# Redesigning a nanobody against an archaeal winged helix protein

The target was a winged helix-turn-helix domain-containing protein from Archaea.

Target sequence: MAEELKDRILKFLEDKRGQKFNIRAISKELGISYATCLKWVEVLIAENKIKVEDYGNIKLVWVEENERPSGEN

Starting nanobody, numbered sequentially along the chain: QVQLQESGGGLVQAGGSLRLSCAASGTISSINTMGWYRQAPGKERELVAGIINGEFLVYADSVKGRFTISRDNAKNTVYLQMNSLKPEDTAVYYCAVRLRYFSPGEGESFYWGQGTQVTVSS

This is the structural model for those sequences.
């Protein structure tokens, strides 16, 4: 299951909808390296499954409350 | 900011191939992700293939082994080679980029092309 970590990250964020996390916080919670966490977070962002505020040094990511359909707003 | 020009779509028989191109211009040094997305009628837009952080490749499971994303750095162009096409691949294909820096008051961090239709007949 090559993408098991991606699913764990998504599940963590879905369990905490609306709450923003930086990459290091997620990596610590799941016990995975910063680099691995960043890789799969970037994939989730590209897949449009999570939101991001990218300020260069820090990325804040989250899943919206009551997950909205694509194209809303 | 970023301007995207797609080309290469069209009608093709199942089993055939197409190559999509997307040329990027503007503030391209800030691009984190370049990729191809598709949207079939009544479905959500989905990632097909992407180049993340200039080097990491990602593919949707449904296209692995059939589609290849590549980049010509000299032309700032990304390509999607689509082989062994299936009717299920029929969709509008969009080129998109995500920028490294985003400020909520400064506009969108994702930029989208106009889309190119790919139709695969059985």
């Amino acid at each position: 299951m090559a993408e098991e970590l991606k699913d764990r990250i998504l599940k963590f964020l879905e369990d905490k909808r609306g709450q923003k996390f930086n990459i290091r916080a997620i990596s610590k919670e799941l016990g995975i390296s910063y680099a691995t966490c960043l890789k799969w977070v970037e994939v989730l962002i590209a897949e449009n499954k999570i939101k991001v505020e990218d300020y260069g040094n820090i990325k804040l990511v989250w899943v919206e409350e009551n997950e909205r359909p694509s194209g809303e707003n | 900011q970023v301007q995207l020009q797609e080309s290469g779509g069209g009608l093709v028989q199942a089993g055939g191939s197409l190559r999509l191109s997307c040329a990027a211009s503007g503030t391209i040094s800030s691009i984190n992700t370049m990729g191809w997305y598709r949207q079939a009628p009544g479905k959500e837009r989905e990632l097909v293939a992407g180049i993340i952080n200039g080097e990491f490749l990602v593919y949707a499971d449904s296209v692995k082994g059939r589609f290849t994303i590549s980049r010509d750095n000299a032309k700032n162009t990304v390509y999607l080679q689509m082989n062994s096409l299936k009717p299920e691949d029929t969709a509008v294909y969009y080129c998109a980029v995500r920028l490294r820096y985003f400020s909520p008051g400064e506009g969108e961090s994702f930029y989208w092309g106009q889309g190119t239709q790919v139709t695969v007949s059985s």

Every structure here is a computed model and every binding outcome a prediction, with nothing measured in the lab.

## 1. F56→M/Y101→F

The starting nanobody was the first template. Its F56, in CDR2, rested against the target's K39 and V43, while Y101, in CDR3, lay on the target's Y55 and G56.

The predicted effect was negative, and the candidate could not be placed reliably on the target. Losing either the ring at 56 or the hydroxyl at 101 may have mattered.

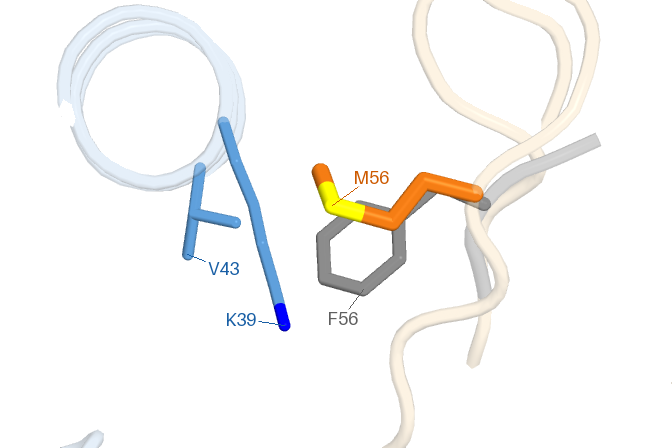
F56→M beside target K39 and V43, with the old side chain gray, the new one orange and target residues blue. Each close-up shows one of several predicted models, with close polar atoms joined by dashes; the text goes by what most predictions agree on, which may be fewer bonds.

## 2. R98→L/Y101→R/F102→K

In CDR3, R98 formed salt bridges with target E42 and D54 and leaned on I45. Y101 covered the target's Y55–G56 loop, and F102 touched target E53 while pairing backbones with D54.

Together the mutations had a negative predicted effect. No dependable binding mode emerged. Leucine cannot form salt bridges, and adding positive charges farther along CDR3 apparently did not compensate.

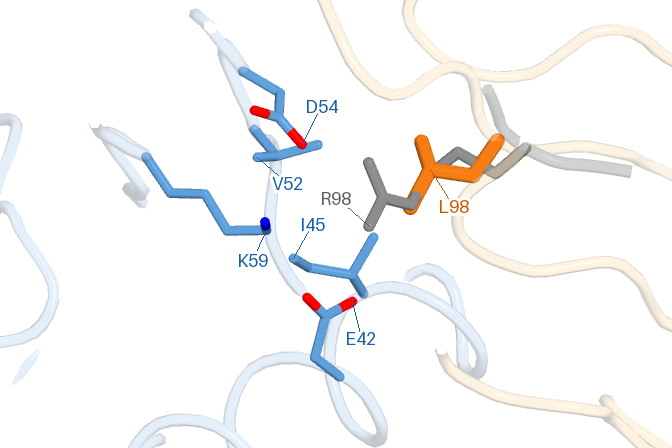
R98→L among target E42, I45, V52, D54 and K59.

## 3. N32→D/Y101→G/F102→Y

N32, in CDR1, only grazed target E42, while the binder's Y101 and F102 lined the target from E53 to G56.

The prediction came out negative, with the binding geometry unresolved. Aspartate could repel target E42, and glycine removes a packing ring while loosening the backbone.

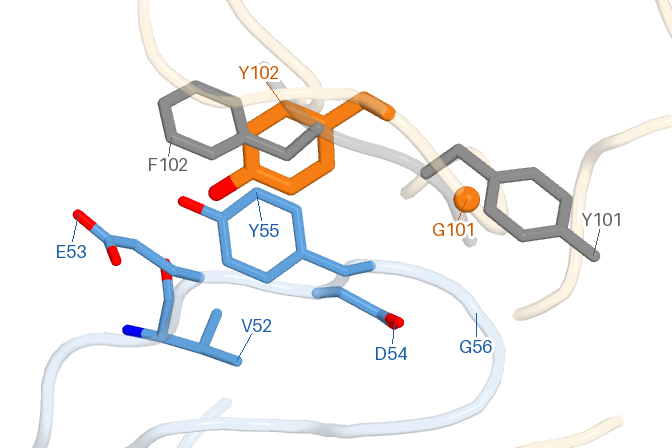
F102→Y and Y101→G, overlaid on the template's pose, along target V52 to G56.

## 4. N32→D/T33→S/Y101→H

CDR1 neighbors N32 and T33 both sat at the fringe of target E42. Y101 supplied the ring against target Y55 and G56.

This combination was also negative in its predicted effect, and its contacts were uncertain. Charge repulsion at 32 is again plausible, as is poorer coverage of the target loop by histidine's smaller ring.

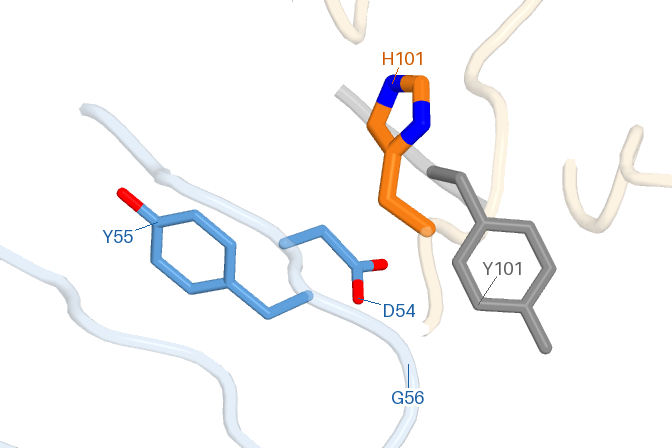
Y101→H next to target D54, Y55 and G56.

## 5. R100→L/F102→Y/F110→D

Within CDR3, R100 brushed target D54 and G56, F102 lay along target E53 and D54, and F110 pressed against target I45.

Modeling indicated a negative effect and gave no trustworthy arrangement of the complex. One suspect is the aspartate at 110, since a charged group is costly to bury against isoleucine.

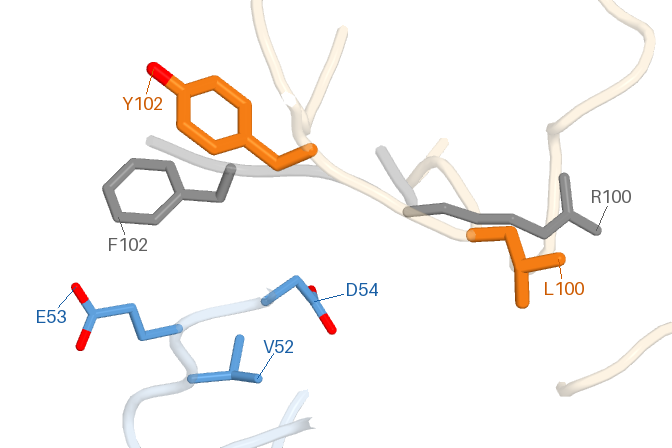
F102→Y and R100→L with target V52, E53 and D54.

## 6. N32→K/T33→K/F56→E

The binder's N32 and T33 made glancing contact with target E42, and F56 covered K39 and V43 on the same target helix.

The net predicted effect was negative. On paper the charges look complementary, with lysines near target E42 and glutamate near target K39, yet the candidate found no convincing fit. Exposed charge pairs may not have repaid the lost hydrophobic packing.

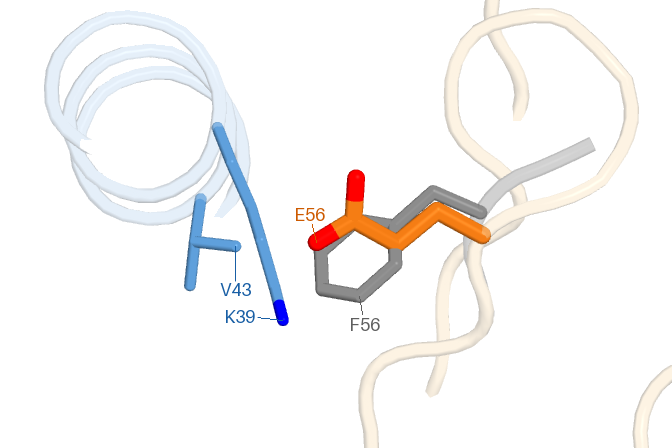
F56→E, superimposed on the template's pose, near target K39 and V43.

## 7. F56→Y/V58→P/F102→L

In CDR2, F56 and V58 shared target V43, with F56 also reaching K39. Over in CDR3, F102 met target E53 and D54.

The result was a negative predicted effect, without a reliable structure to explain it. Proline lacks a backbone NH and might have distorted the binder's strand at 58.

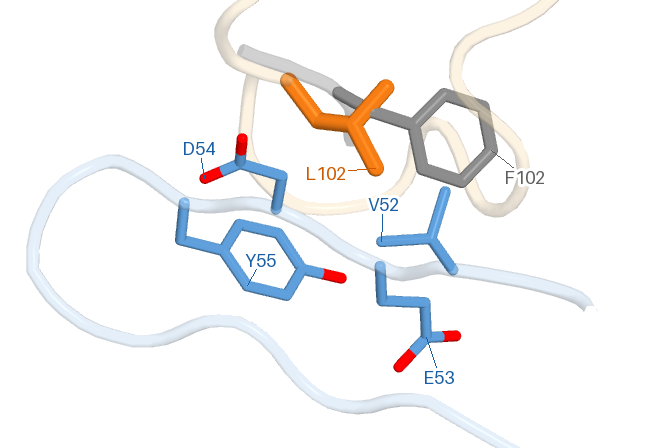
F102→L alongside target V52, E53, D54 and Y55.

## 8. T33→R/F56→I/F102→Y

T33 had little contact with target E42, whereas the binder's two phenylalanines were packed in place: F56 on target K39 and V43, F102 on target E53.

Here too the predicted effect was negative, and the binder's placement was unclear. Arginine might have crowded the interface, or branched isoleucine might have fitted the helix poorly.

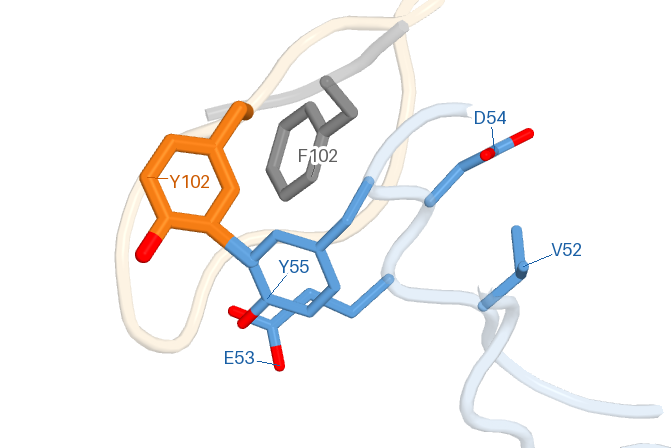
F102→Y facing target V52 through Y55.

## 9. V58→H/F102→S/E106→Q

V58 touched target V43. F102 set its ring on target E53 and hydrogen-bonded backbone to backbone with D54, while E106, also in CDR3, had no lasting target contact.

The predicted effect was positive, and this candidate became the template.

H58 still packed against target V43, and Q106 stayed clear of the target. S102 gave up the E53 contact, kept the backbone pairing and added a side-chain hydrogen bond to the backbone of target D54. A small hydroxyl group may suit this exposed strand edge, though the gain cannot be assigned to one mutation.

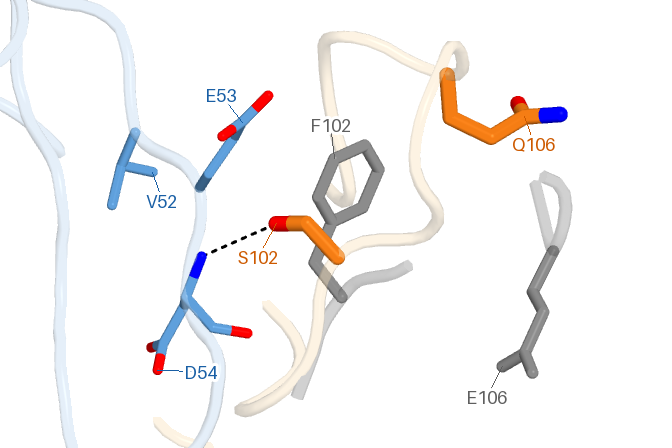
F102→S and E106→Q, shown with target V52, E53 and D54.

## 10. I52→T/G107→S/F110→V

I52, in CDR2, sat against target E42 and V43, and F110 against I45 of the same helix. G107, in CDR3, had no regular target partner.

Relative to the new template, the predicted effect was negative, with no well-defined complex. Threonine and valine are smaller than the residues they replaced, so both probably offered the helix less hydrophobic surface.

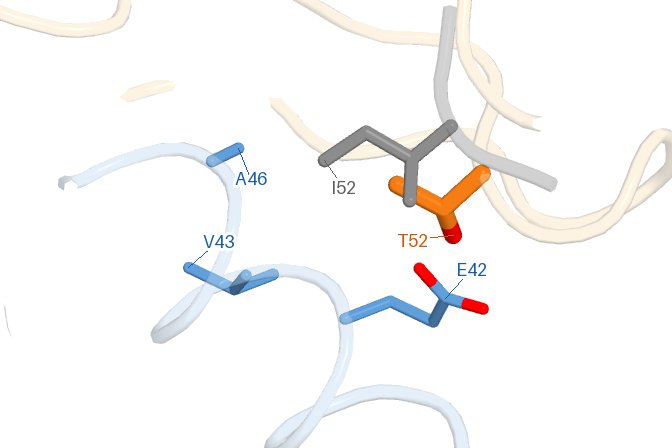
I52→T opposite target E42, V43 and A46.

## 11. I52→K/F110→V

This candidate altered the same two helix contacts, I52 on target E42 and V43 and F110 on target I45.

Its predicted effect was strongly negative, and no credible binding orientation appeared. Although lysine could in principle pair with target E42, position 52 seems to need nonpolar packing. Both this and the previous candidate carried valine at 110, so the larger loss points toward the lysine, though they also differed at 107.

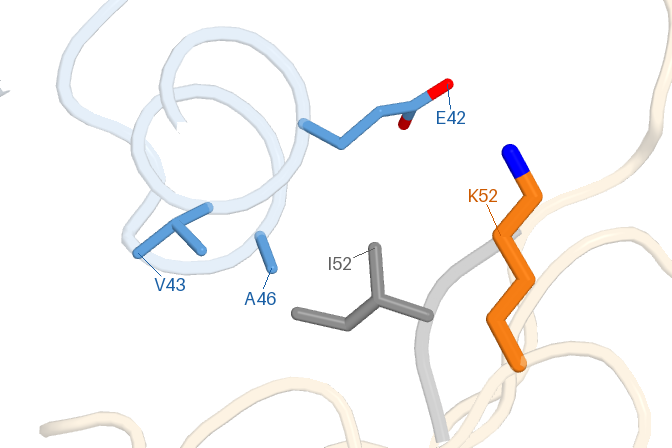
I52→K, laid over the template's pose, by target E42, V43 and A46.

## 12. N53→S/G105→S

N53, in CDR2, skimmed target L38 and E42. G105, in CDR3, made no consistent contact.

The pair had a positive predicted effect, and both serines were carried forward.

S53 hydrogen-bonded to target E42, while S105 remained off the interface. Elsewhere, the binder's N32 gained its own hydrogen bond to E42, and R100 settled against target G56. The shorter side chain at 53 may have let polar groups gather around the glutamate, although an indirect contribution from S105 is possible.

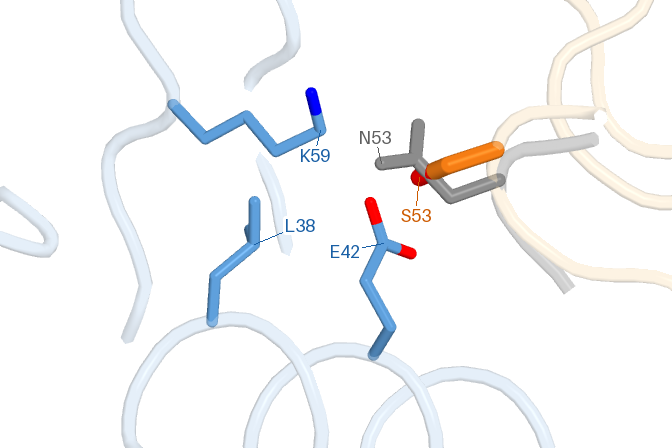
N53→S with target L38, E42 and K59.

## 13. N32→H/Y101→F

The template's N32 now hydrogen-bonded to target E42, and Y101 still lay over target Y55 and G56.

Replacing them was negative in the prediction. Yet H32 kept the hydrogen bond and added packing against E42, and F101 retained both loop contacts. These contacts do not explain the loss.

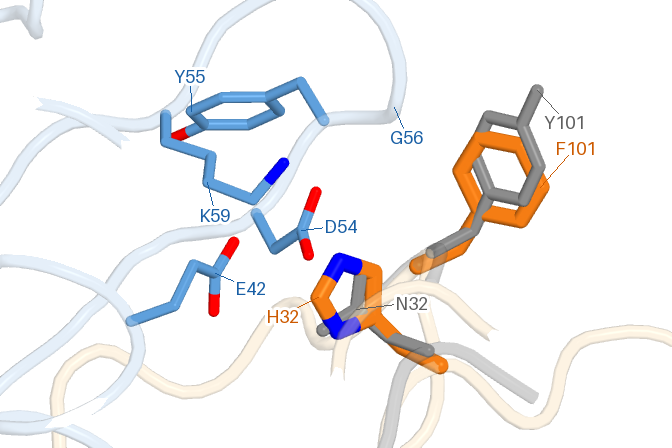
Y101→F and N32→H amid target E42, D54, Y55, G56 and K59.

## 14. M34→W/I52→L/F56→W

M34, in CDR1, did not steadily touch the target. I52 contacted target E42 and V43, and F56 contacted target K39 and V43.

A positive predicted effect made this candidate the next template.

L52 kept its predecessor's partners, W56 held target K39 while trading V43 for L38, and W34 made no stable target contact. The reshaped hydrophobic surface of CDR2 may have matched the helix better, but W34 could also have acted from within the nanobody.

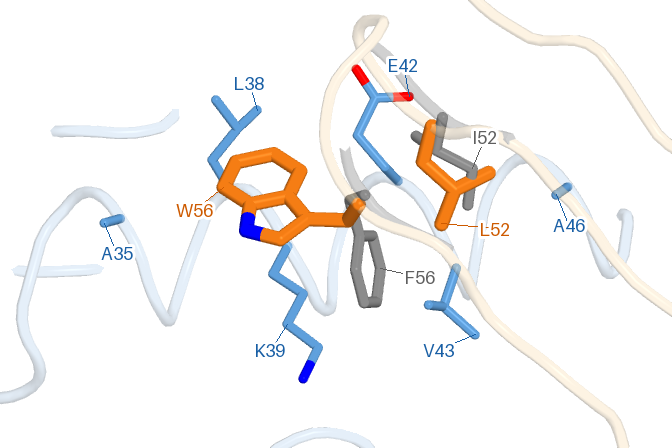
I52→L and F56→W along target A35, L38, K39, E42, V43 and A46.

## 15. L52→F/W56→M

L52 rested on target E42 and V43, with the binder's W56 about a helical turn away on target L38 and K39.

The computed effect was positive, so both mutations entered the template.

F52 extended its contacts to target A46, M56 kept target L38 and K39, and the backbone of the binder's L57 gained a hydrogen bond to K39. A larger ring at 52 beside a flexible chain at 56 plausibly improved the fit. Methionine at 56 had been part of a negative pair in candidate 1, so its value may depend on its neighbors.

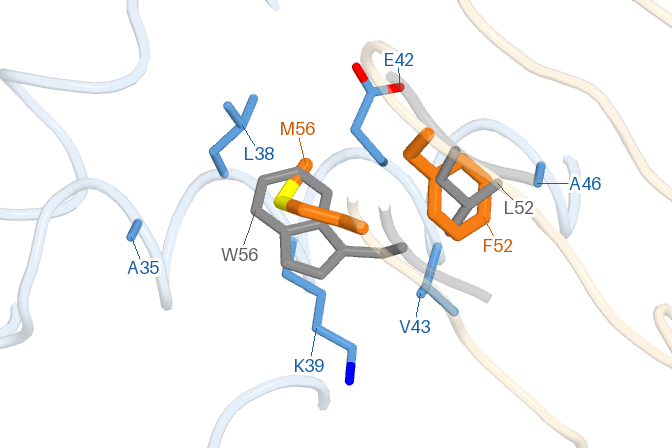
L52→F and W56→M against target A35, L38, K39, E42, V43 and A46.

## 16. H58→D/Y101→G

By now H58 nestled against target W40 and V43. Y101 covered target Y55 and G56 and shared a backbone hydrogen bond with D54.

The predicted effect was large and negative, leaving no reliable view of the complex. Removing both rings probably weakened two separate patches, and aspartate would be a poor partner for tryptophan and valine.

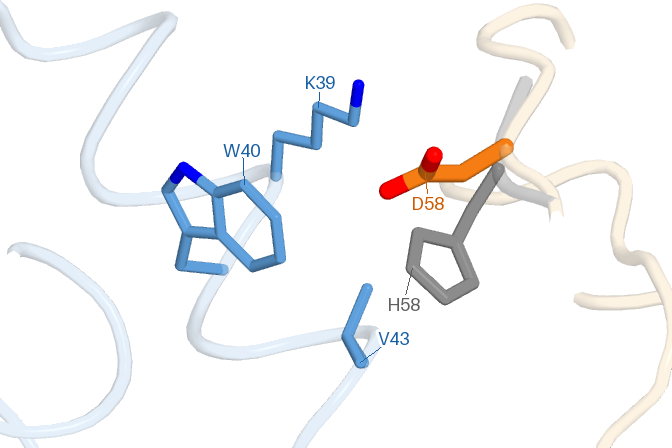
H58→D, mapped onto the template's pose, near target K39, W40 and V43.

## 17. F52→H/M56→S/S103→I

F52 spanned target E42, V43 and A46, and M56 met target L38 and K39. S103, in CDR3, lightly touched target V52.

These mutations had a sharply negative predicted effect.

The binder shifted on the target: H52 landed on target E53, and neither S56 nor I103 found a steady partner. Hydrogen bonds from N32 to target K59 and from L57 to target K39 disappeared, as did P104's packing on target W62. Making CDR2 more polar likely loosened its hold on the helix.

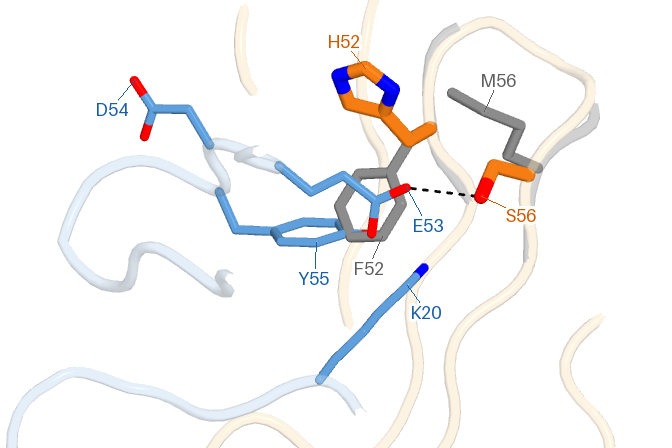
F52→H and M56→S with target K20, E53, D54 and Y55, the template overlaid on the new pose.

## 18. F52→P/S102→E

F52 lay across target E42, V43 and A46, while S102 paired its backbone with that of target D54.

The prediction was strongly negative, and the model settled on no clear binding mode. Proline would remove the aromatic surface and constrain CDR2, while glutamate would bring a negative charge near the target's acidic E53 and D54.

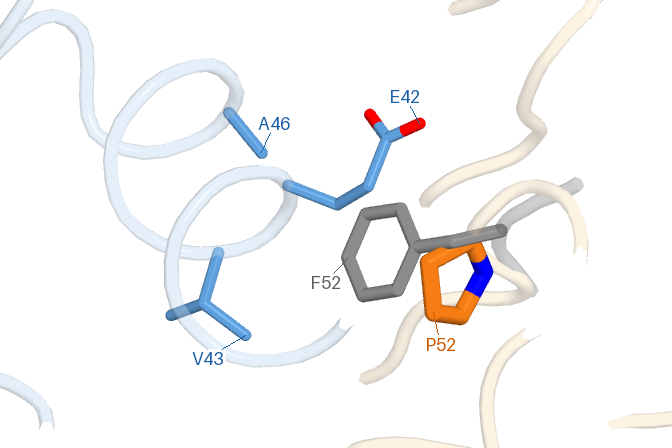
F52→P, placed on the template's pose, beside target E42, V43 and A46.

## The best design

Candidate 15 was the best overall, with a strongly positive predicted effect relative to the start. It carried M34→W/I52→F/N53→S/F56→M/V58→H/F102→S/G105→S/E106→Q, and its interface was modeled with confidence.

Final sequence: QVQLQESGGGLVQAGGSLRLSCAASGTISSINTWGWYRQAPGKERELVAGIFSGEMLHYADSVKGRFTISRDNAKNTVYLQMNSLKPEDTAVYYCAVRLRYSSPSQGESFYWGQGTQVTVSS

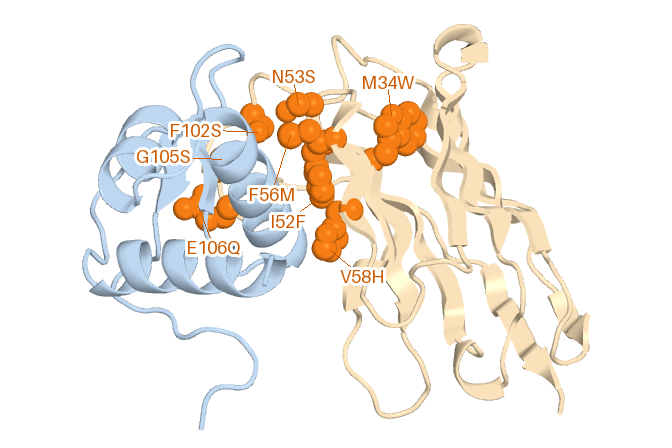
The final complex, with the target pale blue, the binder pale orange and side chains that differ from the start as orange spheres.

## What this target wants from a binder

Along the target helix from L38 to A46, the predictions favor broad, mostly nonpolar packing. That means a large hydrophobic residue such as phenylalanine at binder position 52, methionine alongside it at 56, and rings at 58 and 110. The binder's framework residues Y37 and L47 extend this patch around target A46.

The target's acidic residues call for polar partners. The favored design keeps R98 bridging target E42 and D54, with N32 and S53 also hydrogen-bonding to E42.

At the target's strand edge, the models favor backbone pairing from binder positions 101 and 102 to D54, with tyrosine at 101 covering target Y55 and G56 and a small serine at 102. The binder's R100 and P104 add packing on target G56 and W62, respectively.

The predictions argue against polar residues or proline at 52, acidic residues at 32, 56, 58, 102 or 110, shrinking F110, and replacing R98 or Y101. Because every candidate combined mutations, these preferences for single positions remain inferences.